# Designing a minibinder against orotate phosphoribosyltransferase

Target, orotate phosphoribosyltransferase: MNTEDVLAVFREAGAILEGHFILTSGLRSPVFLQKARVFMHADKTEKLCKALAEKIQAADLGPIDYVVGPAIGGLIPSYETSRHLRVPSVWVERENGVFRLRRFDVPKGARVVIVEDIVTTGLSIRETIDCMKDLGIEVVAAACIVDRSAGKADVGTKLIALAEYEVPAYPADKLPPELAAIPAVKPGSRNI

Starting binder: RRRRDRPMTLEELAEYLEDVGGTDLRGLTVEELRILARALGPVPDVETTPPRELARLIRAAVAQ

Co-folded model of the target and the binder:
């Protein structure tokens, strides 16, 4: 499964919106990935996460004890990927901005793969790695369905991406002319 | 438990805010609030504006 195949699945789900989007930070983008529209479909999720699991296995990482998903976006992809790896999945969630492994007792020295839906800057994966490090858990790799940085993000470990799809973001005062010509909208206003 | 050694970039702030629900600013440092406030529109005296006022201005700009 290549990048074009993954993007076809996203388009089929209506998850790729094109226009002029105002992100919560004030940054502007010509594309918005509505990834929840993909993962609401079990058949699409199975297809993508089976392919990701195969890519993880092909990386020859040694034993994997758990898959770790950062909530909320990573919950479904990490669970489904773990099903194909035949290992348990757990998740981290933010409390006052800091990721915690609140609901699970994962042994020190466990070897884990972090699975995310979309990588943008690598921030969430880096902060998940920090959480795992504090607990004595070994992160052997990270994985994602779509890397929006086209391999430029530093996630703090090896990144296994099923697809690479660069999605630019611009300051409001530095828009490309093509983007500036399109009326800006907030993507969340339609999907309450 | 650990905080970052330096402020998030504006791109990292965008990712963070998408994750925490857009207006949950509790995890941000004062400098991160300043970075975000500048990006959302000119704020007079950003360096002297109290953090609570920066947060209020950011939420107002996001809410439209």
């Amino acid at each position: 499964m290549n990048t074009e195949d993954v993007l076809a699945v996203f388009r089929e789900a209506g998850a790729i919106l094109e226009g002029h989007f105002i992100l919560t930070s004030g940054l502007r983008s010509p594309v918005f990935l509505q990834k929840a529209r993909v993962f609401m479909h079990a058949d699409k999720t199975e297809k993508l996460c089976k392919a990701l699991a195969e890519k993880i296995q092909a990386a020859d990482l040694g034993p994997i004890d758990y898959v770790v998903g950062p909530a909320i976006g990573g919950l479904i992809p990490s669970y489904e990927t773990s099903r194909h790896l035949r290992v348990p999945s757990v998740w981290v969630e933010r409390e006052n901005g800091v990721f915690r492994l609140r609901r699970f007792d994962v042994p020190k020295g466990a070897r884990v793969v972090i699975v995310e839906d979309i990588v943008t800057t690598g921030l969430s994966i880096r902060e998940t790695i920090d959480c795992m490090k504090d607990l004595g858990i070994e992160v052997v790799a990270a994985a994602c369905i779509v890397d929006r940085s086209a391999g430029k993000a530093d996630v703090g470990t090896k990144l296994i991406a099923l697809a690479e799809y660069e999605v630019p973001a611009y300051p409001a005062d530095k828009l490309p002319p093509e983007l500036a010509a399109i009326p800006a909208v907030k993507p969340g206003s339609r999907n309450i | 438990r650990r905080r970052r050694d330096r402020p998030m970039t504006l791109e990292e702030l965008a990712e963070y805010l998408e994750d925490v629900g857009g207006t949950d600013l509790r995890g941000l440092t004062v400098e991160e609030l300043r970075i975000l406030a500048r990006a959302l529109g000119p704020v007079p005296d950003v360096e002297t504006t109290p953090p609570r006022e920066l947060a209020r201005l950011i939420r107002a700009a996001v809410a439209q």

All structures and binding outcomes described here came from computational prediction, not from measurement.

## The binder's N-terminal tail and second helix

The first mutant carried R4K/R26N. Binder Arg4 had formed a salt bridge with target Glu127, while binder Arg26 had only grazed target Asn96. The predicted effect was neutral, and the starting design remained the parent sequence. Neither new side chain held a lasting contact, which suggested that this salt bridge contributed little.

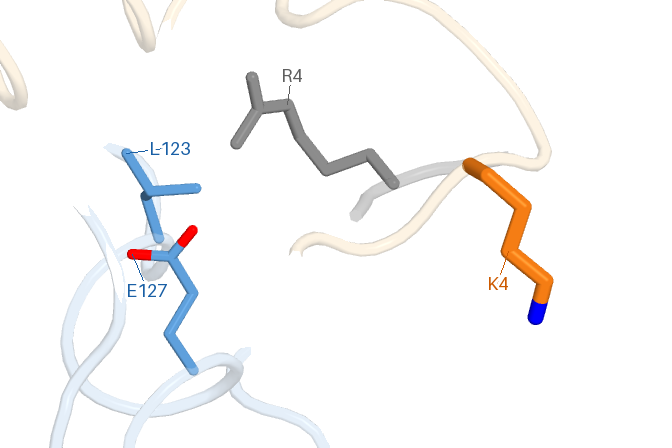
R4K beside target Leu123 and Glu127, with the old side chain in gray, the new one in orange and the target's residues in blue. Each close-up shows one of several predicted models, with close polar atoms joined by dashes; the text goes by what most predictions agree on, which may be fewer bonds.

A39S altered an alanine in helix 2 that had lightly touched target Ser25. The predicted effect was positive, and this mutant became the parent sequence. Ser39 hydrogen-bonded to the backbone of Ser25, and binder Glu18 gained a salt bridge with target Lys35. The hydroxyl probably helped by giving an exposed loop backbone a polar partner with little added bulk.

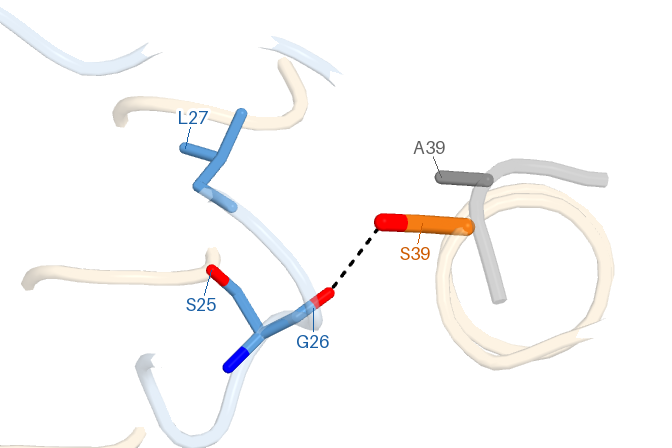
A39S with target Ser25, Gly26 and Leu27.

## Helix 1 and its neighbors between two target loops

In E15T/L36S, both original residues had faced the target. Binder Glu15 had hydrogen-bonded to target Thr120, Thr121 and Ser124, including the backbone of the latter two, and lay against Leu123 and near the like-charged Glu116. Binder Leu36 had rested on target Ser25. The predicted effect was strongly negative, and the mutant was dropped. No reliable bound arrangement emerged. Threonine lacks glutamate's reach and charge, but the loss of leucine's packing could also have mattered.

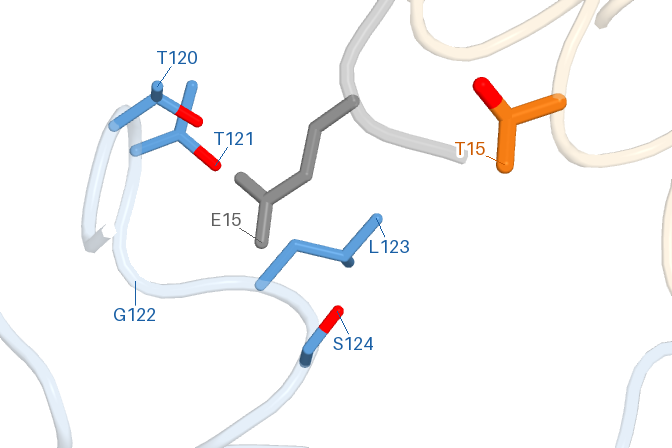
E15T, overlaid on the parent's pose, with target residues Thr120 to Ser124.

R1Y/E15S replaced the same glutamate along with binder Arg1, which had brushed target Asp134. This pair had a strongly negative predicted effect and was discarded. The model could not place the binder with any certainty. Since Arg1 had contributed so little contact, suspicion fell on serine being too short to take over the hydrogen bonds of Glu15.

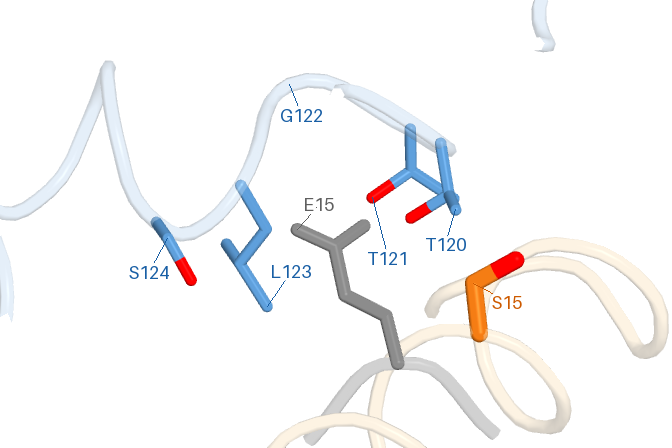
E15S with target residues Thr120 to Ser124.

G22R put a long, charged side chain at a binder loop glycine that had made marginal contact with target Thr24. The predicted effect was negative, so the parent sequence stood. Arg22 lay against Thr24 and hydrogen-bonded to it and to the backbone of target Pro187. Binder Glu18 gained a hydrogen bond to Thr24 but lost its bridge to Lys35, and binder Arg6 came near target Arg126. These electrostatic costs may have outweighed the new bonds.

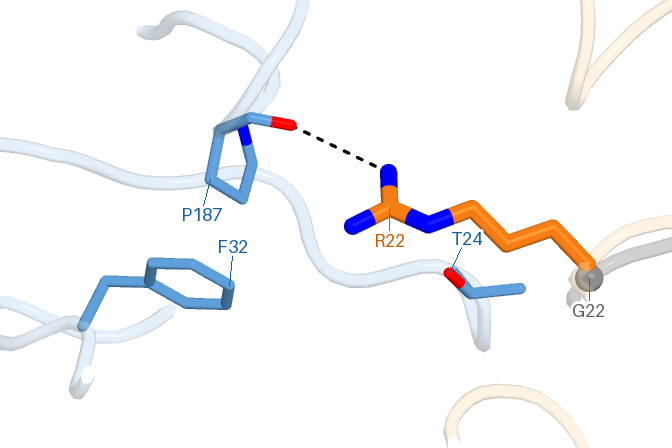
G22R with target Thr24, Phe32 and Pro187.

E15Y/Q64L exchanged the hydrogen-bonding Glu15 and the binder's terminal glutamine, which had made a backbone hydrogen bond with target Lys186. For this mutant the predicted effect was strongly negative, and it was set aside. Its position on the target was uncertain. A bulky, neutral ring was probably a poor substitute for a carboxylate, although Q64L could not be cleared of blame.

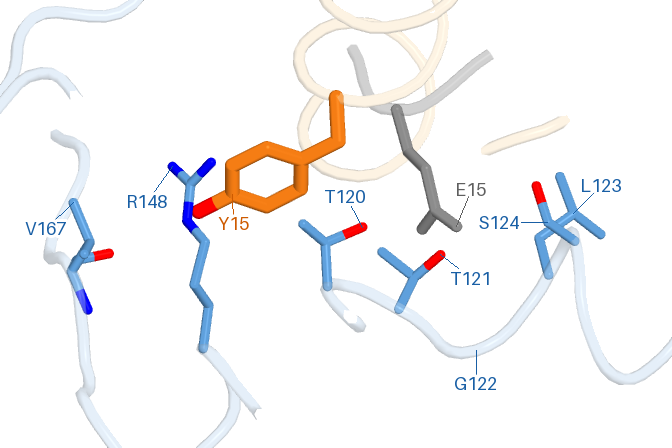
E15Y with target residues Thr120 to Ser124, Arg148 and Val167.

R3L/E15D shortened the acid at position 15 by one methylene and removed binder Arg3, which had leaned on target Asp130 and formed a salt bridge with it. The predicted effect was strongly negative, leaving the parent sequence unchanged. No dependable complex was modelled. If position 15 was responsible, charge alone was insufficient and glutamate's length mattered too.

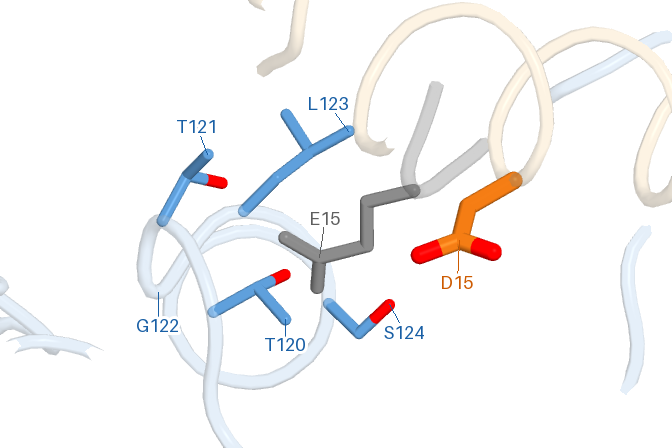
E15D, overlaid on the parent's pose, with target residues Thr120 to Ser124.

A14G/G22R combined the loop arginine with removal of a methyl group from helix 1. Binder Ala14 had skimmed target Ser25 and Leu27, and Gly22 had skimmed Thr24. The predicted effect was strongly positive, and both substitutions entered the parent sequence. Gly14 lay loosely beside Thr24 and Ser25, while Arg22 only grazed Thr24. Binder Glu18 gave up Lys35 to rest against Thr24 and hydrogen-bond to it. Glu15 lost its bond to the Ser124 backbone but was no longer close to target Glu116, whereas binder Arg6 approached target Arg126.

Because G22R alone had been unfavorable, A14G made the difference, at least with Arg22 present. Removing the methyl may have let the helix settle more comfortably against the target loop, even though glycine usually destabilizes helices.

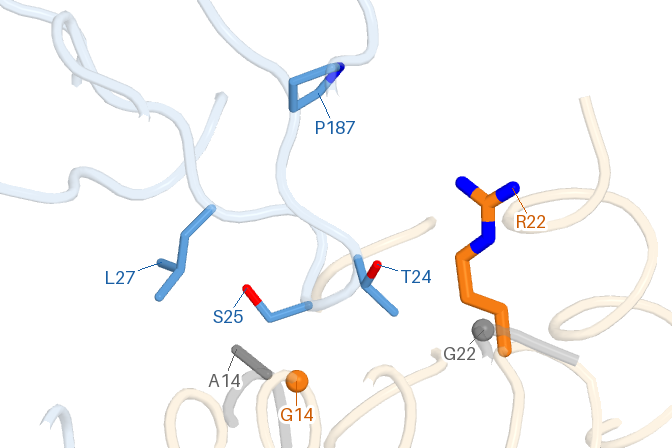
A14G and G22R with target Thr24, Ser25, Leu27 and Pro187.

E15P changed only Glu15, which in the new parent sequence had hydrogen-bonded to target Thr121 and Ser124. A strongly negative effect was predicted, and the substitution was not kept. Pro15 merely brushed Thr120, and renewed contact between binder Leu36 and target Ser25 did not compensate. Proline may also have distorted the helix, but every replacement at this position shared one feature: the loss of a long carboxylate able to accept hydrogen bonds from the target's hydroxyls and backbone.

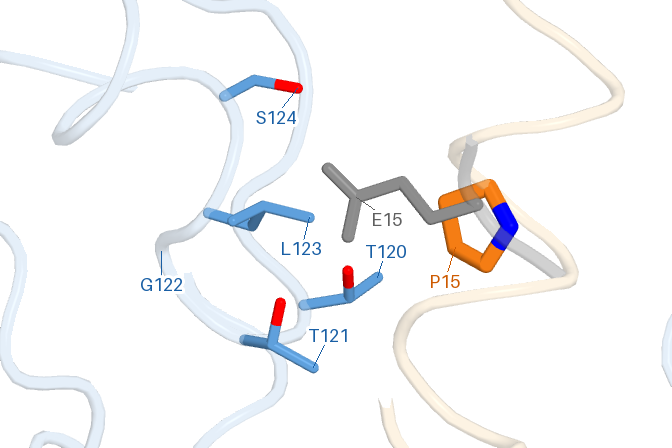
E15P with target residues Thr120 to Ser124.

M8F/E12W introduced aromatic rings at neighboring sites. Binder Met8 had rested on target Leu123, and binder Glu12 had lain against Thr121 and Leu123 while forming a salt bridge with Arg126. The pair was strongly negative in its predicted effect and went no further. The model found no convincing placement. Crowding around Leu123 or loss of the salt bridge could have been responsible, and the two substitutions could not be separated.

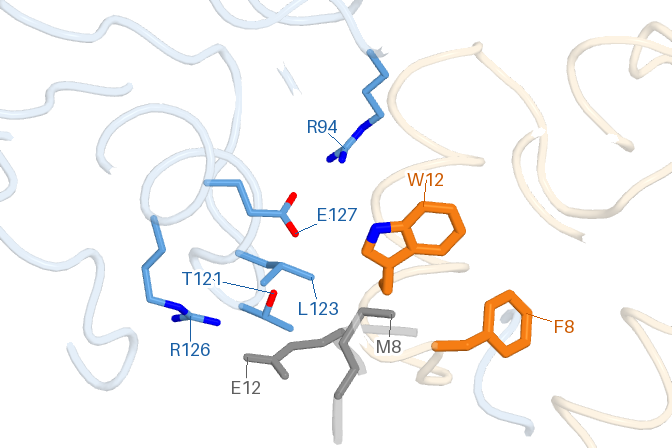
M8F and E12W with target Arg94, Thr121, Leu123, Arg126 and Glu127.

## The target's Thr24 loop and the binder's outer surface

L13I/V62L made two conservative changes. Binder Leu13 had no persistent target contact, and Val62, in helix 3, had just reached target Thr24 and Lys186. Here the predicted effect was positive, and the mutant became the parent sequence. Ile13 still made no lasting contact, but Leu62 sat firmly against Thr24. Binder Leu36 again met Ser25, and Arg6 moved away from target Arg126. The longer leucine plausibly filled a gap, though Ile13 might have helped through the binder's own packing.

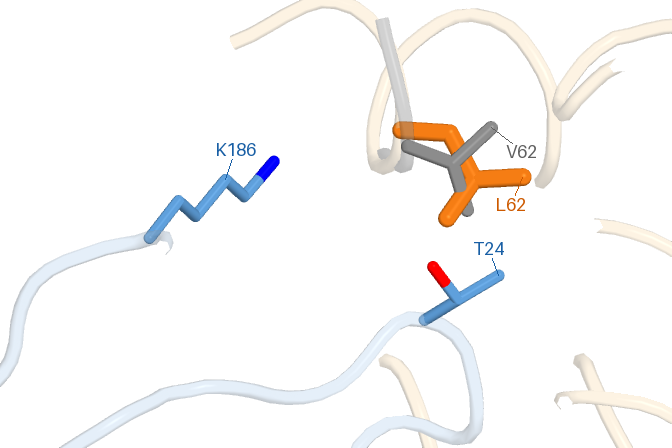
V62L with target Thr24 and Lys186.

R3E/L40I reversed the charge of binder Arg3, by then paired with target Asp134, and reshaped Leu40, which had lightly touched target Thr24, Ser25 and Gly26. The prediction was essentially unchanged, so neither substitution was adopted. Glu3 had no stable partner, and Ile40 kept the same light contacts. As with Arg4, a salt bridge from the tail appeared dispensable.

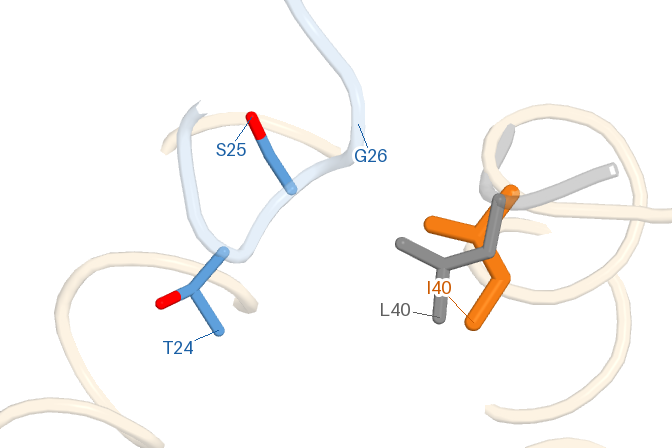
L40I with target Thr24, Ser25 and Gly26.

R52E reversed a charge in helix 3, where binder Arg52 had no regular contact with the target. Its predicted effect was negligible, and the parent sequence was retained. Glu52 likewise stayed clear of the target, probably too distant for its charge to matter.

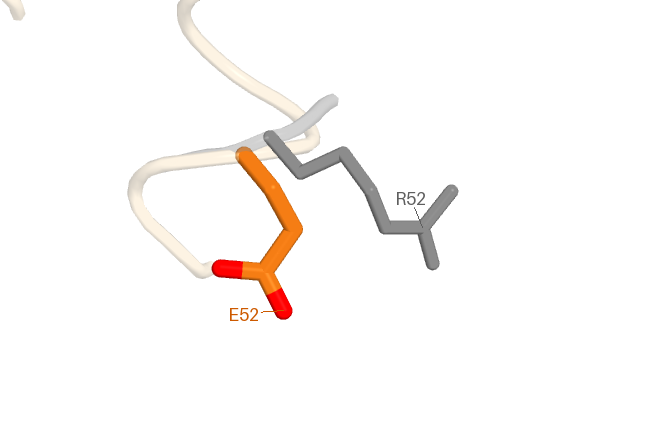
R52E, with no target residue close enough to be drawn.

T48R added a charge at a binder loop threonine that also lay outside the interface. The predicted effect was neutral, and the substitution was left out. Arg48 found no partner, and binder Arg6 drifted back toward target Arg126 without evident cost.

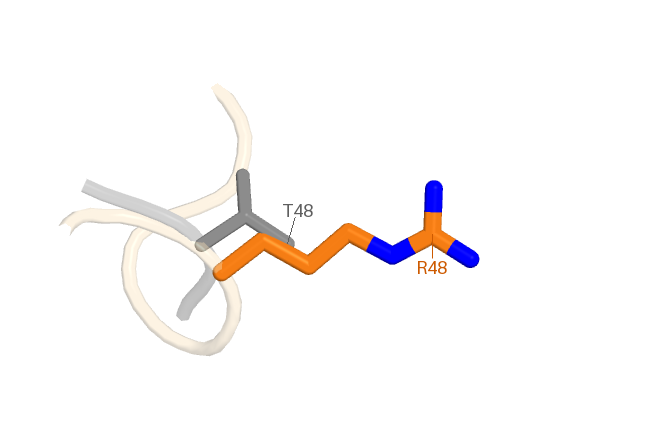
T48R, with no target residue close enough to be drawn.

E18F replaced the helix 1 glutamate that had rested against target Thr24 and hydrogen-bonded to it. The predicted effect proved negative, and Glu18 was kept. Phe18 only grazed Thr24 and Lys35, while binder Arg1 came near target Arg100. The ring could not accept the hydrogen bond and apparently offered too little packing in exchange.

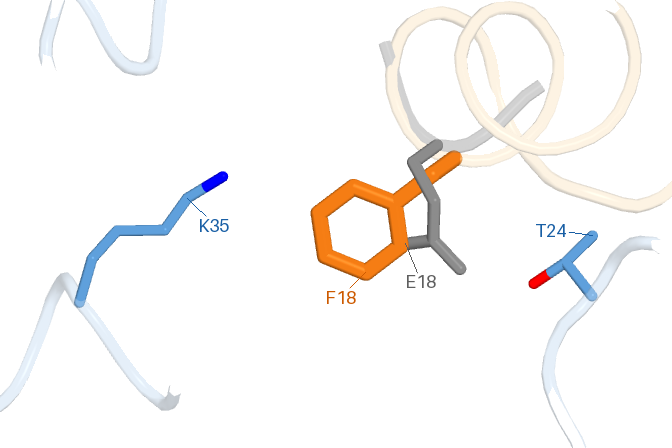
E18F with target Thr24 and Lys35.

## The interface as a whole

The best design carried L13I/A14G/G22R/A39S/V62L. Its interface was modelled with confidence, and the predicted effect relative to the starting binder was strongly positive.

Final binder: RRRRDRPMTLEEIGEYLEDVGRTDLRGLTVEELRILARSLGPVPDVETTPPRELARLIRAALAQ

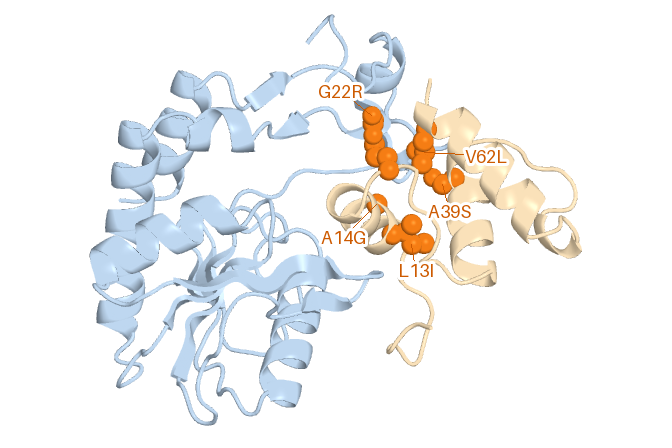
The final complex, with the target in pale blue, the binder in pale orange and the side chains that differ from the start as orange spheres.

The predictions favored glutamate at binder position 15, hydrogen-bonded to target Thr121 and Ser124. Every mutant lacking it fared much worse, although only proline was tried alone. Nearby, they favored keeping Met8 and Glu12 against target Leu123, with Glu12 paired to Arg126, over a pair of aromatic rings. Binder Tyr16, Asp19 and Val20 met target Arg94, but their importance was not tested.

Around target Thr24 and Ser25, the predictions favored a close fit: glycine at binder position 14 alongside Arg22, a hydrogen-bonding glutamate at 18, a small hydroxyl at 39 and probably leucine at 62. The changes to avoid were replacing Glu15, putting phenylalanine at 18 and adding Arg22 while Ala14 remained. The tail's salt bridges and the charges at positions 48 and 52 made little difference to predicted binding.